# Nanobody design against a bacterial LAGLIDADG protein

The target is a bacterial homing endonuclease LAGLIDADG domain-containing protein, possibly a single domain of it.

Target sequence: MQGNKTLVNAPEDKVFWVHDGPKLRNLVDLRDLLQGLKESMFKFHVSEAKNDFANWINDVLGEAELAKKLRKIKSKRYTFKALNNYLVDHFGV

Starting nanobody, numbered sequentially along the chain: EVQLVESGGGLVEAGGSLRLSCVASGLTFSTHSMAWFRQVPGQEREFVSHISWSGGYTYYADSVKGRFTISRDNAKNAMYLQMNELKPDDTAVYYCAAIDPDVVRPSQIKENAFWGQGTQVTVSS

Modelled complex:
């Protein structure tokens, strides 16, 4: 079963502010960001101590399963792959 | 001591223009993103515009898009708001804010920013 969820947009006051980067409203914006994001900007948000993207996904977008998966990943490349697979499998995008 | 000082407010006819300035001291300006907020008495501060610390990314509230332009000059520790096509609804006290680098969404700004004292903008019809 694939792609029967509707993509949720963050409310205006809870959009994700990428450090020295664009605003993200939903998971597709995050996937698009990750393709071109500099490693230094990725590591500002994802380190051994934290994952700002996972926190936002859980707290604002309500995708707890995805957030748990992403907290285990510290690589930009593997974060993109996990996010893309999740979007295809659950949202059909 | 961190200080943010706004200037450039005043009284202007509808359709007119004003340019607000915010000059910062006591912090490393180039490591903070900056924002303008505004407040009408009896209401909470309303987000107006945000600019990233390098100046490469800007964001505007829907109510001001196309009319307001945010900019910054890191060499002068200054941020600006060019306000064109002013409307009576733009009447408010305008505040600049220097935002902690760890902030990742607007709802976190109130508790994680340095604030100026505000400058009054009044737009007459």
């Amino acid at each position: 079963m694939q792609g029967n969820k509707t993509l949720v947009n963050a409310p205006e006051d809870k959009v994700f502010w990428v450090h020295d980067g664009p605003k993200l409203r939903n998971l597709v914006d995050l996937r698009d960001l990750l393709q071109g994001l500099k490693e230094s900007m990725f590591k500002f948000h994802v380190s051994e101590a934290k994952n700002d993207f996972a926190n936002w996904i859980n707290d604002v977008l309500g995708e707890a399963e995805l957030a748990k998966k992403l907290r285990k990943i510290k690589s930009k490349r593997y974060t993109f792959k996990a996010l893309n697979n999740y979007l295809v499998d659950h949202f059909g995008v | 001591e961190v200080q943010l000082v706004e200037s450039g407010g005043g009284l202007v006819e509808a359709g007119g223009s004003l340019r607000l300035s915010c000059v910062a001291s006591g912090l490393t300006f180039s490591t903070h993103s900056m924002a303008w907020f505004r407040q009408v008495p009896g209401q909470e501060r309303e987000f107006v515009s945000h600019i990233s610390w390098s100046g490469g990314y800007t964001y505007y509230a829907d109510s001001v898009k196309g009319r307001f332009t945010i900019s910054r000059d890191n060499a002068k520790n200054a941020m600006y708001l060019q306000m064109n096509e002013l409307k009576p609804d733009d009447t408010a006290v305008y505040y600049c804010a220097a935002i902690d680098p760890d902030v990742v969404r607007p709802s976190q700004i109130k508790e994680n920013a340095f604030w100026g004292q505000g400058t009054q903008v009044t737009v007459s019809s």

All structures and effects of sequence changes described here are computed, not measured.

## 1. Position 54

Changing serine 54 to threonine in CDR2 leaves predicted binding unchanged. Both side chains hydrogen-bond to Asp20 in a target loop, and threonine trades a backbone hydrogen bond for packing against that residue. The shared hydroxyl may explain the tie. The starting design remains the baseline.

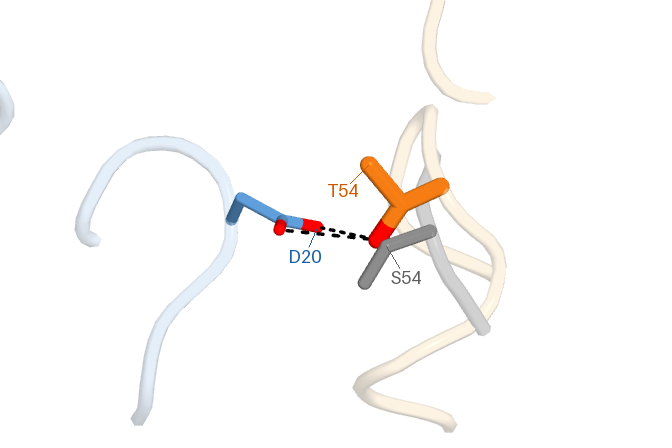
Serine 54 to threonine beside target Asp20, with the old side chain gray, the new one orange and target residues blue. The close-ups each come from a single predicted structure, whose polar contacts are dashed; the description keeps to bonds found in a majority of the models.

## 2. Positions 54 and 59

Serine 54 to arginine and tyrosine 59 to glutamine, both in CDR2, together leave predicted affinity about the same. Arginine forms a salt bridge with target Asp20, while glutamine still rests on target Lys23 but lacks tyrosine's hydrogen bond to target Arg25. Gain and loss may cancel, and neither change is kept.

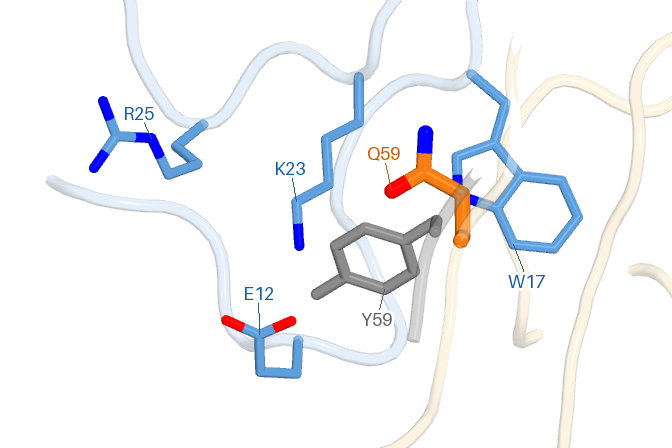
Tyrosine 59 to glutamine, with target Glu12, Trp17, Lys23 and Arg25.

## 3. Position 105

With arginine 105 to lysine in CDR3, predicted binding holds steady. Both long, positive side chains lie against target Lys14 and Val60, so arginine's guanidinium group appears dispensable. The baseline stands.

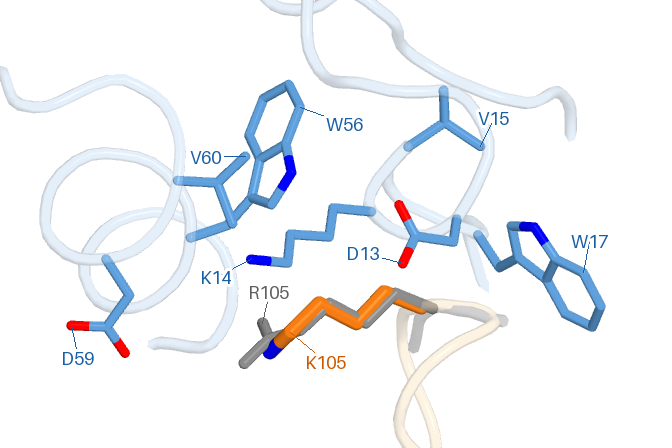
Arginine 105 to lysine near target Lys14, Trp56 and Val60.

## 4. Position 52

Serine 52 to asparagine in CDR2 is predicted to destabilize the complex. Serine hydrogen-bonds to target Asp20 and sits against it. An amide may not reproduce that geometry, but the variant has no reliable modelled pose to check. Serine stays.

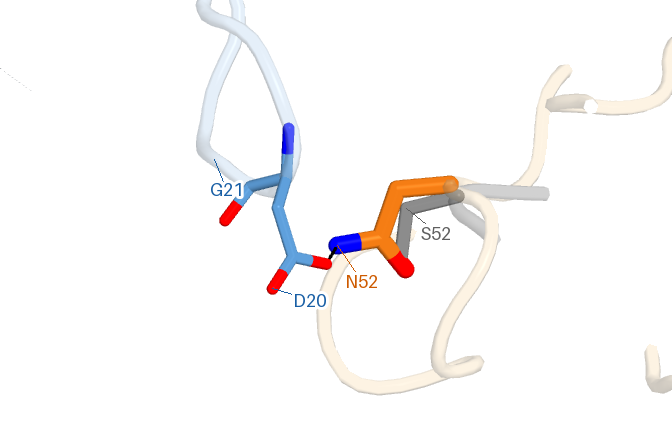
Serine 52 to asparagine beside target Asp20 and Gly21.

## 5. Position 52

Changing serine 52 to arginine makes no real difference to predicted affinity. Arginine gives up the hydrogen bond to target Asp20, but packs against target Trp17 and Asp20 and bonds to the target backbone at Trp17 and Val18. Size alone therefore cannot explain the asparagine result; a longer chain may simply reach other partners. The baseline keeps serine.

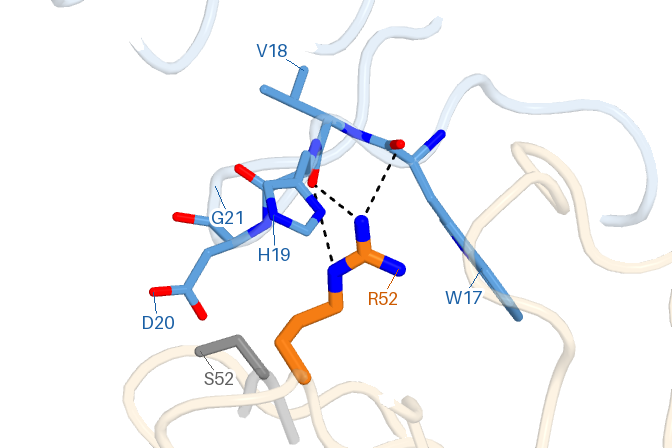
Serine 52 to arginine, with target Trp17 through Gly21.

## 6. Position 104

Predicted affinity is lower with valine 104 to methionine in CDR3. Valine touches target Phe16 and Asp52, while its backbone pairs with that of Trp17 in a target strand. Flexible methionine may support this arrangement less well, though its pose is too uncertain to tell. The change is dropped.

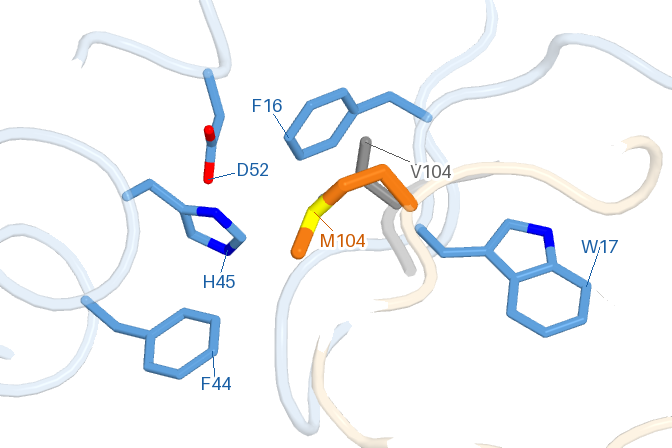
Valine 104 to methionine near target Phe16, Trp17, Phe44 and Asp52.

## 7. Position 53

Tryptophan 53 to valine in CDR2 improves predicted binding. Tryptophan both packs against and hydrogen-bonds to target His19 and Asp20, whereas valine keeps only the packing. A compact side chain may fit this loop well enough to outweigh the lost bonds. This variant becomes the baseline.

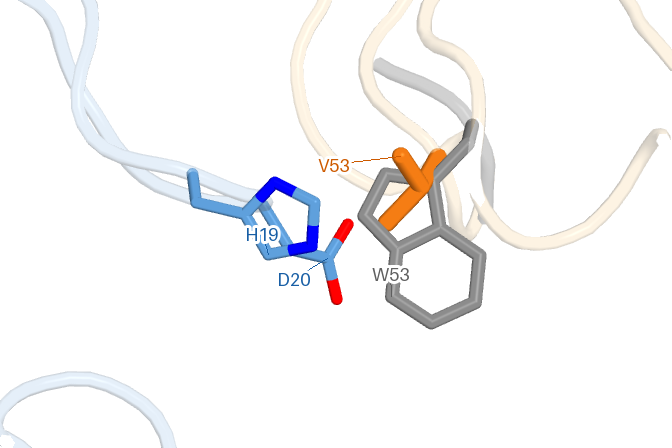
Tryptophan 53 to valine beside target His19 and Asp20.

## 8. Positions 57 and 107

Combining tyrosine 57 to aspartate in CDR2 with serine 107 to alanine in CDR3 greatly reduces predicted binding. In the baseline, tyrosine covers target Asp20, Gly21 and Pro22, and serine pairs with target Asp13 through its backbone. Replacing a ring with a negative charge near Asp20 could be costly, but no dependable pose emerges and the two effects cannot be separated. Both changes are discarded.

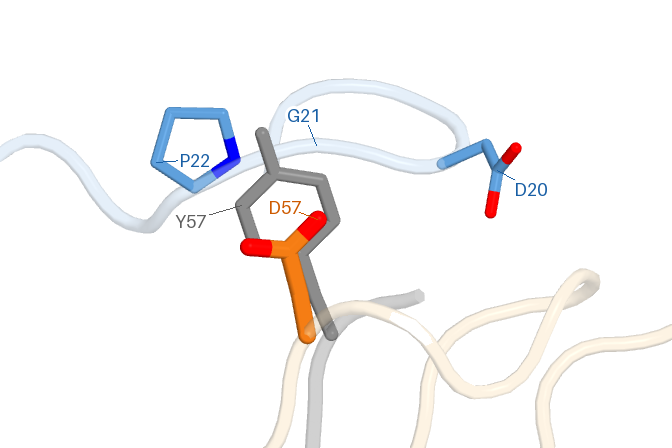
Tyrosine 57 to aspartate, with target Asp20, Gly21 and Pro22.

## 9. Position 50

Histidine 50 to phenylalanine in CDR2 is predicted to stabilize the complex greatly. Both rings contact target Trp17, and the binder's Tyr59 now joins them there. A nonpolar ring probably suits the broad indole surface better than polar histidine does. Phe50 joins Val53 in the baseline.

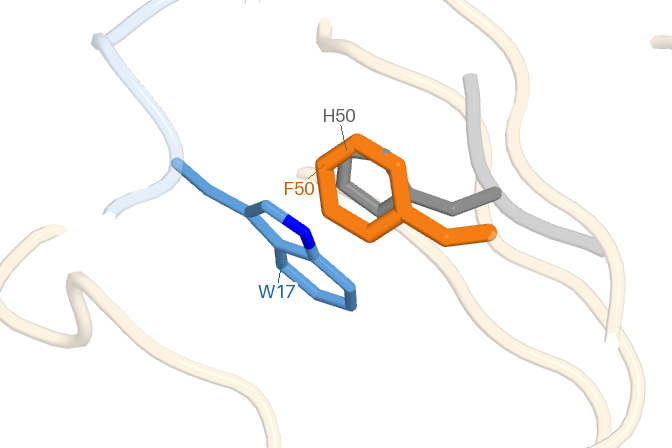
Histidine 50 to phenylalanine beside target Trp17.

## 10. Position 50

With phenylalanine 50 to leucine, predicted affinity is much lower. Leucine still reaches target Trp17, but the binder's Tyr59 leaves that residue and contacts target Pro22. Taken with histidine, this suggests that the site prefers a side chain that is both aromatic and nonpolar. Phenylalanine is retained.

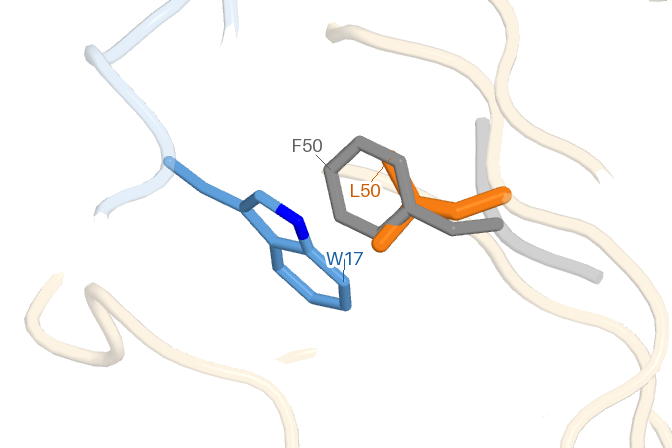
Phenylalanine 50 to leucine beside target Trp17.

## 11. Position 105

Arginine 105 to glutamate sharply reduces predicted binding. Arginine lies against target Lys14 and Val60, while the glutamate variant cannot be placed with confidence. Since lysine is tolerated, repulsion from nearby target Asp13 and Asp59 is a plausible cause. The baseline is unaltered.

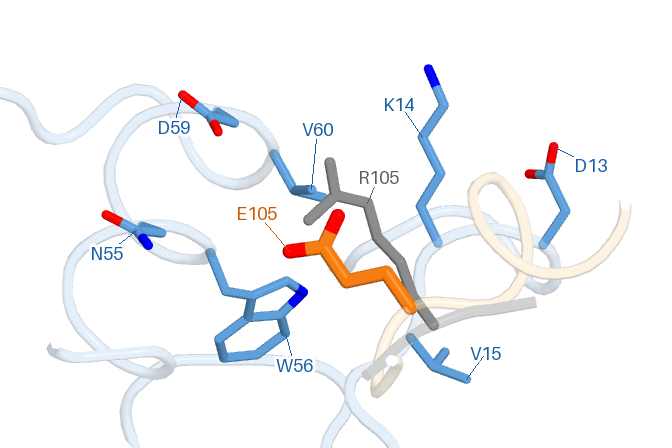
Arginine 105 to glutamate, laid onto the earlier design's pose, near target Asp13, Lys14, Asp59 and Val60.

## 12. Position 54

Changing serine 54 to glycine is predicted to destabilize the complex severely. The backbone hydrogen bond to target Asp20 survives, but the side-chain bond disappears, and the binder's Ser52 no longer packs there. Serine, threonine and arginine all engage Asp20 with their side chains, which seems to be what matters. Serine stays.

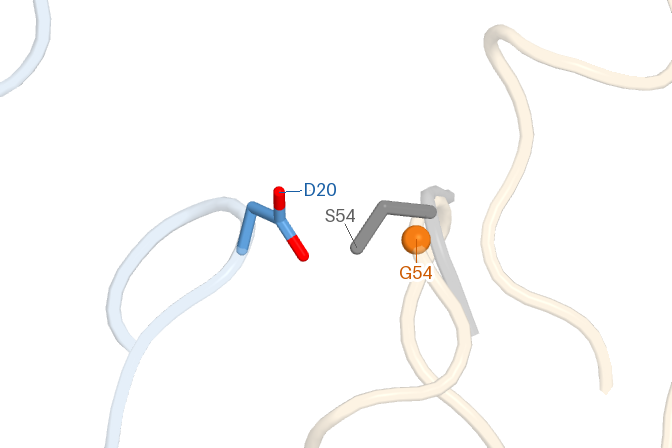
Serine 54 to glycine beside target Asp20.

## 13. Position 105

Predicted affinity is higher with arginine 105 to tryptophan. The indole keeps the contacts with target Lys14 and Val60 and extends to target Asn55, Trp56 and Asp59, while the binder's Pro106 gains contact with Lys14. Positive charge is evidently not required, and broader coverage of the target helix probably explains the gain. Trp105 enters the baseline.

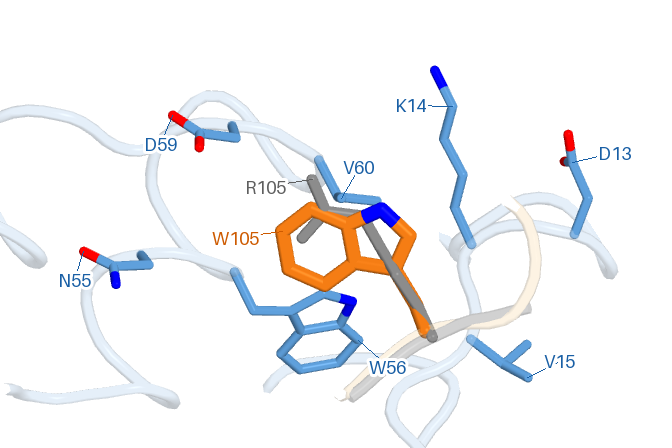
Arginine 105 to tryptophan, with target Lys14, Asn55, Trp56, Asp59 and Val60.

## 14. Position 109

Isoleucine 109 to phenylalanine in CDR3 reduces predicted binding. Either residue packs against target Trp17, but the binder's Pro106 loses its contact with target Lys14. The ring may nudge the loop, although the contacts explain little. The baseline keeps isoleucine.

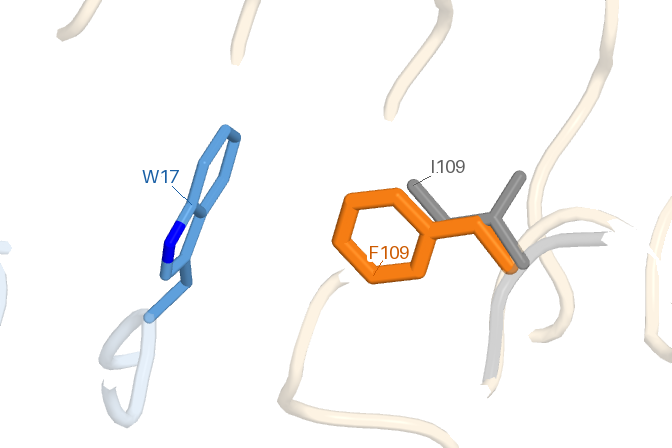
Isoleucine 109 to phenylalanine beside target Trp17.

## 15. Position 100

Aspartate 100 to arginine in CDR3 leaves predicted binding essentially unchanged. Neither side chain makes lasting contact with the target, which may be why charge reversal is tolerated. The binder's Asp102 loses its salt bridge to target Lys50 at no evident net cost. The change is not adopted.

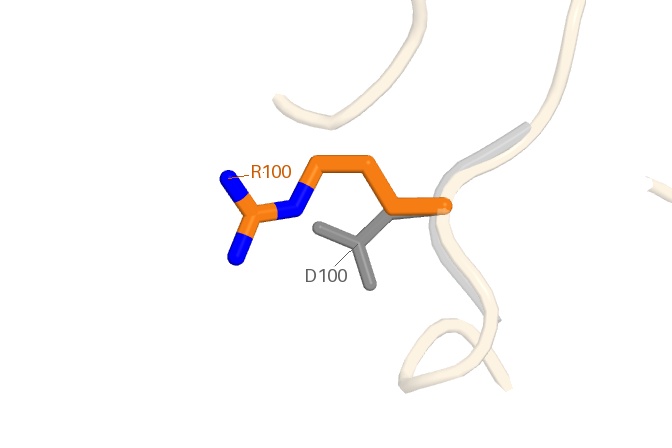
Aspartate 100 to arginine, with no target residue close enough to be drawn.

## 16. Position 52

On the present baseline, serine 52 to asparagine gives a much lower predicted affinity. Serine's hydrogen bond and packing with target Asp20 are again at stake, and again no trustworthy pose emerges. The changes adopted elsewhere do not make asparagine acceptable, so serine remains.

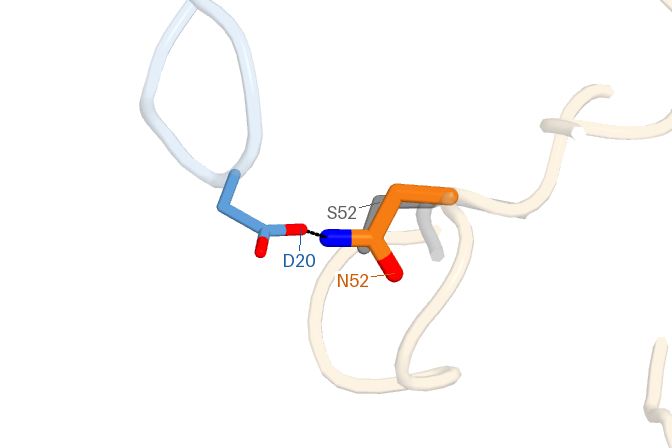
Serine 52 to asparagine beside target Asp20.

## 17. Positions 106 and 107

Proline 106 to asparagine and serine 107 to asparagine, both in CDR3, are together predicted to destabilize the complex greatly. Proline rests on target Asp13, Lys14, Val15 and Trp17, and serine hydrogen-bonds to the Asp13 backbone. Loss of proline's rigidity or of serine's close fit could be responsible, but the variant's pose is unreliable and neither change is tested alone. Neither is kept.

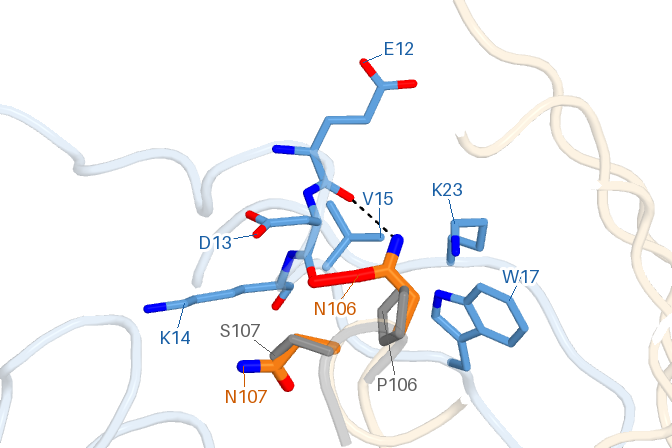
Proline 106 to asparagine and serine 107 to asparagine, with target Asp13, Lys14, Val15 and Trp17.

## 18. Position 53

Predicted binding is reduced by valine 53 to isoleucine. Valine touches target His19 and Asp20, whereas isoleucine touches only His19. Both larger residues tried here trail valine, which suggests a preference for a compact side chain. Valine is retained.

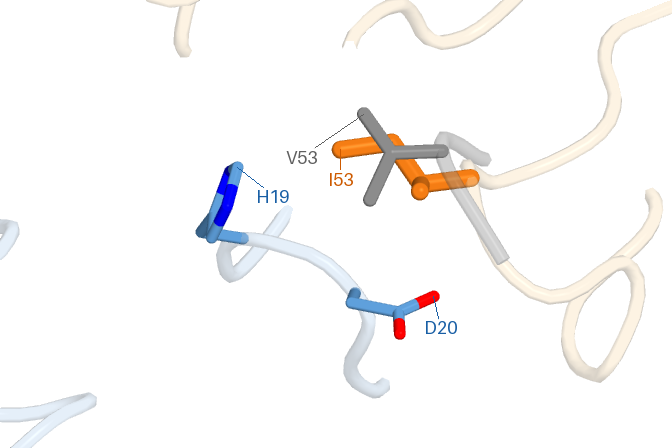
Valine 53 to isoleucine beside target His19 and Asp20.

## 19. Positions 104 and 109

Valine 104 to phenylalanine together with isoleucine 109 to phenylalanine improves predicted binding. Phe104 preserves the backbone pairing with target Trp17 and the contacts with target Phe16 and Asp52, and also reaches target Phe44 and His45. Phe109 stays on Trp17, while the binder's Trp105 gains target Phe16 and loses target Asp59.

Phe109 alone reduces predicted binding on this same baseline, so the gain probably comes from Phe104, possibly in cooperation with it. A flat ring may suit this aromatic patch in a way methionine does not. Both changes are carried forward.

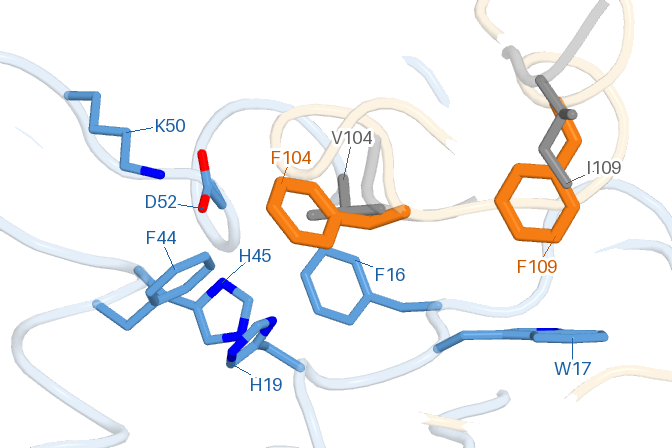
Valine 104 to phenylalanine and isoleucine 109 to phenylalanine, with target Phe16, Trp17, Phe44, His45 and Asp52.

## The resulting design and the target's preferences

The best design overall carries Phe50, Val53, Phe104, Trp105 and Phe109. Its modelled interface is confident, and its predicted affinity is much higher than that of the starting nanobody.

Final sequence: EVQLVESGGGLVEAGGSLRLSCVASGLTFSTHSMAWFRQVPGQEREFVSFISVSGGYTYYADSVKGRFTISRDNAKNAMYLQMNELKPDDTAVYYCAAIDPDVFWPSQFKENAFWGQGTQVTVSS

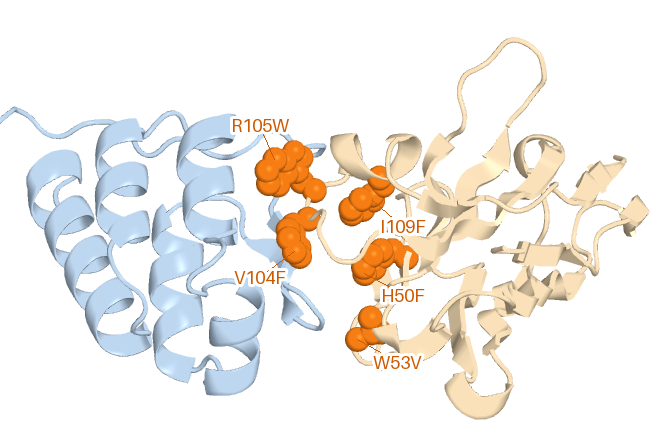
The whole final complex, with the target pale blue, the binder pale orange and side chains that differ from the start as orange spheres.

The predictions favor a nonpolar, largely aromatic surround for target Trp17, supplied by framework Phe47 with Phe50, Tyr59, Pro106 and Phe109. Phenylalanine at 50 is strongly preferred over histidine or leucine, while at 109 it has no demonstrated benefit of its own. In CDR3, the predictions favor rings at 104 and 105 that reach target Phe16 and the helical residues Phe44, His45, Trp56 and Val60, with the binder's backbone pairing to target Trp17 and Asp13 intact.

Around target Asp20, they favor serine at 52 (arginine is tolerated), compact valine at 53 and a side chain at 54 that can bond to the carboxylate. Tyr57, Pro106 and Ser107 are best preserved, though the evidence comes only from paired changes. The predictions argue against asparagine at 52, larger residues at 53, glycine at 54, methionine at 104 and glutamate at 105.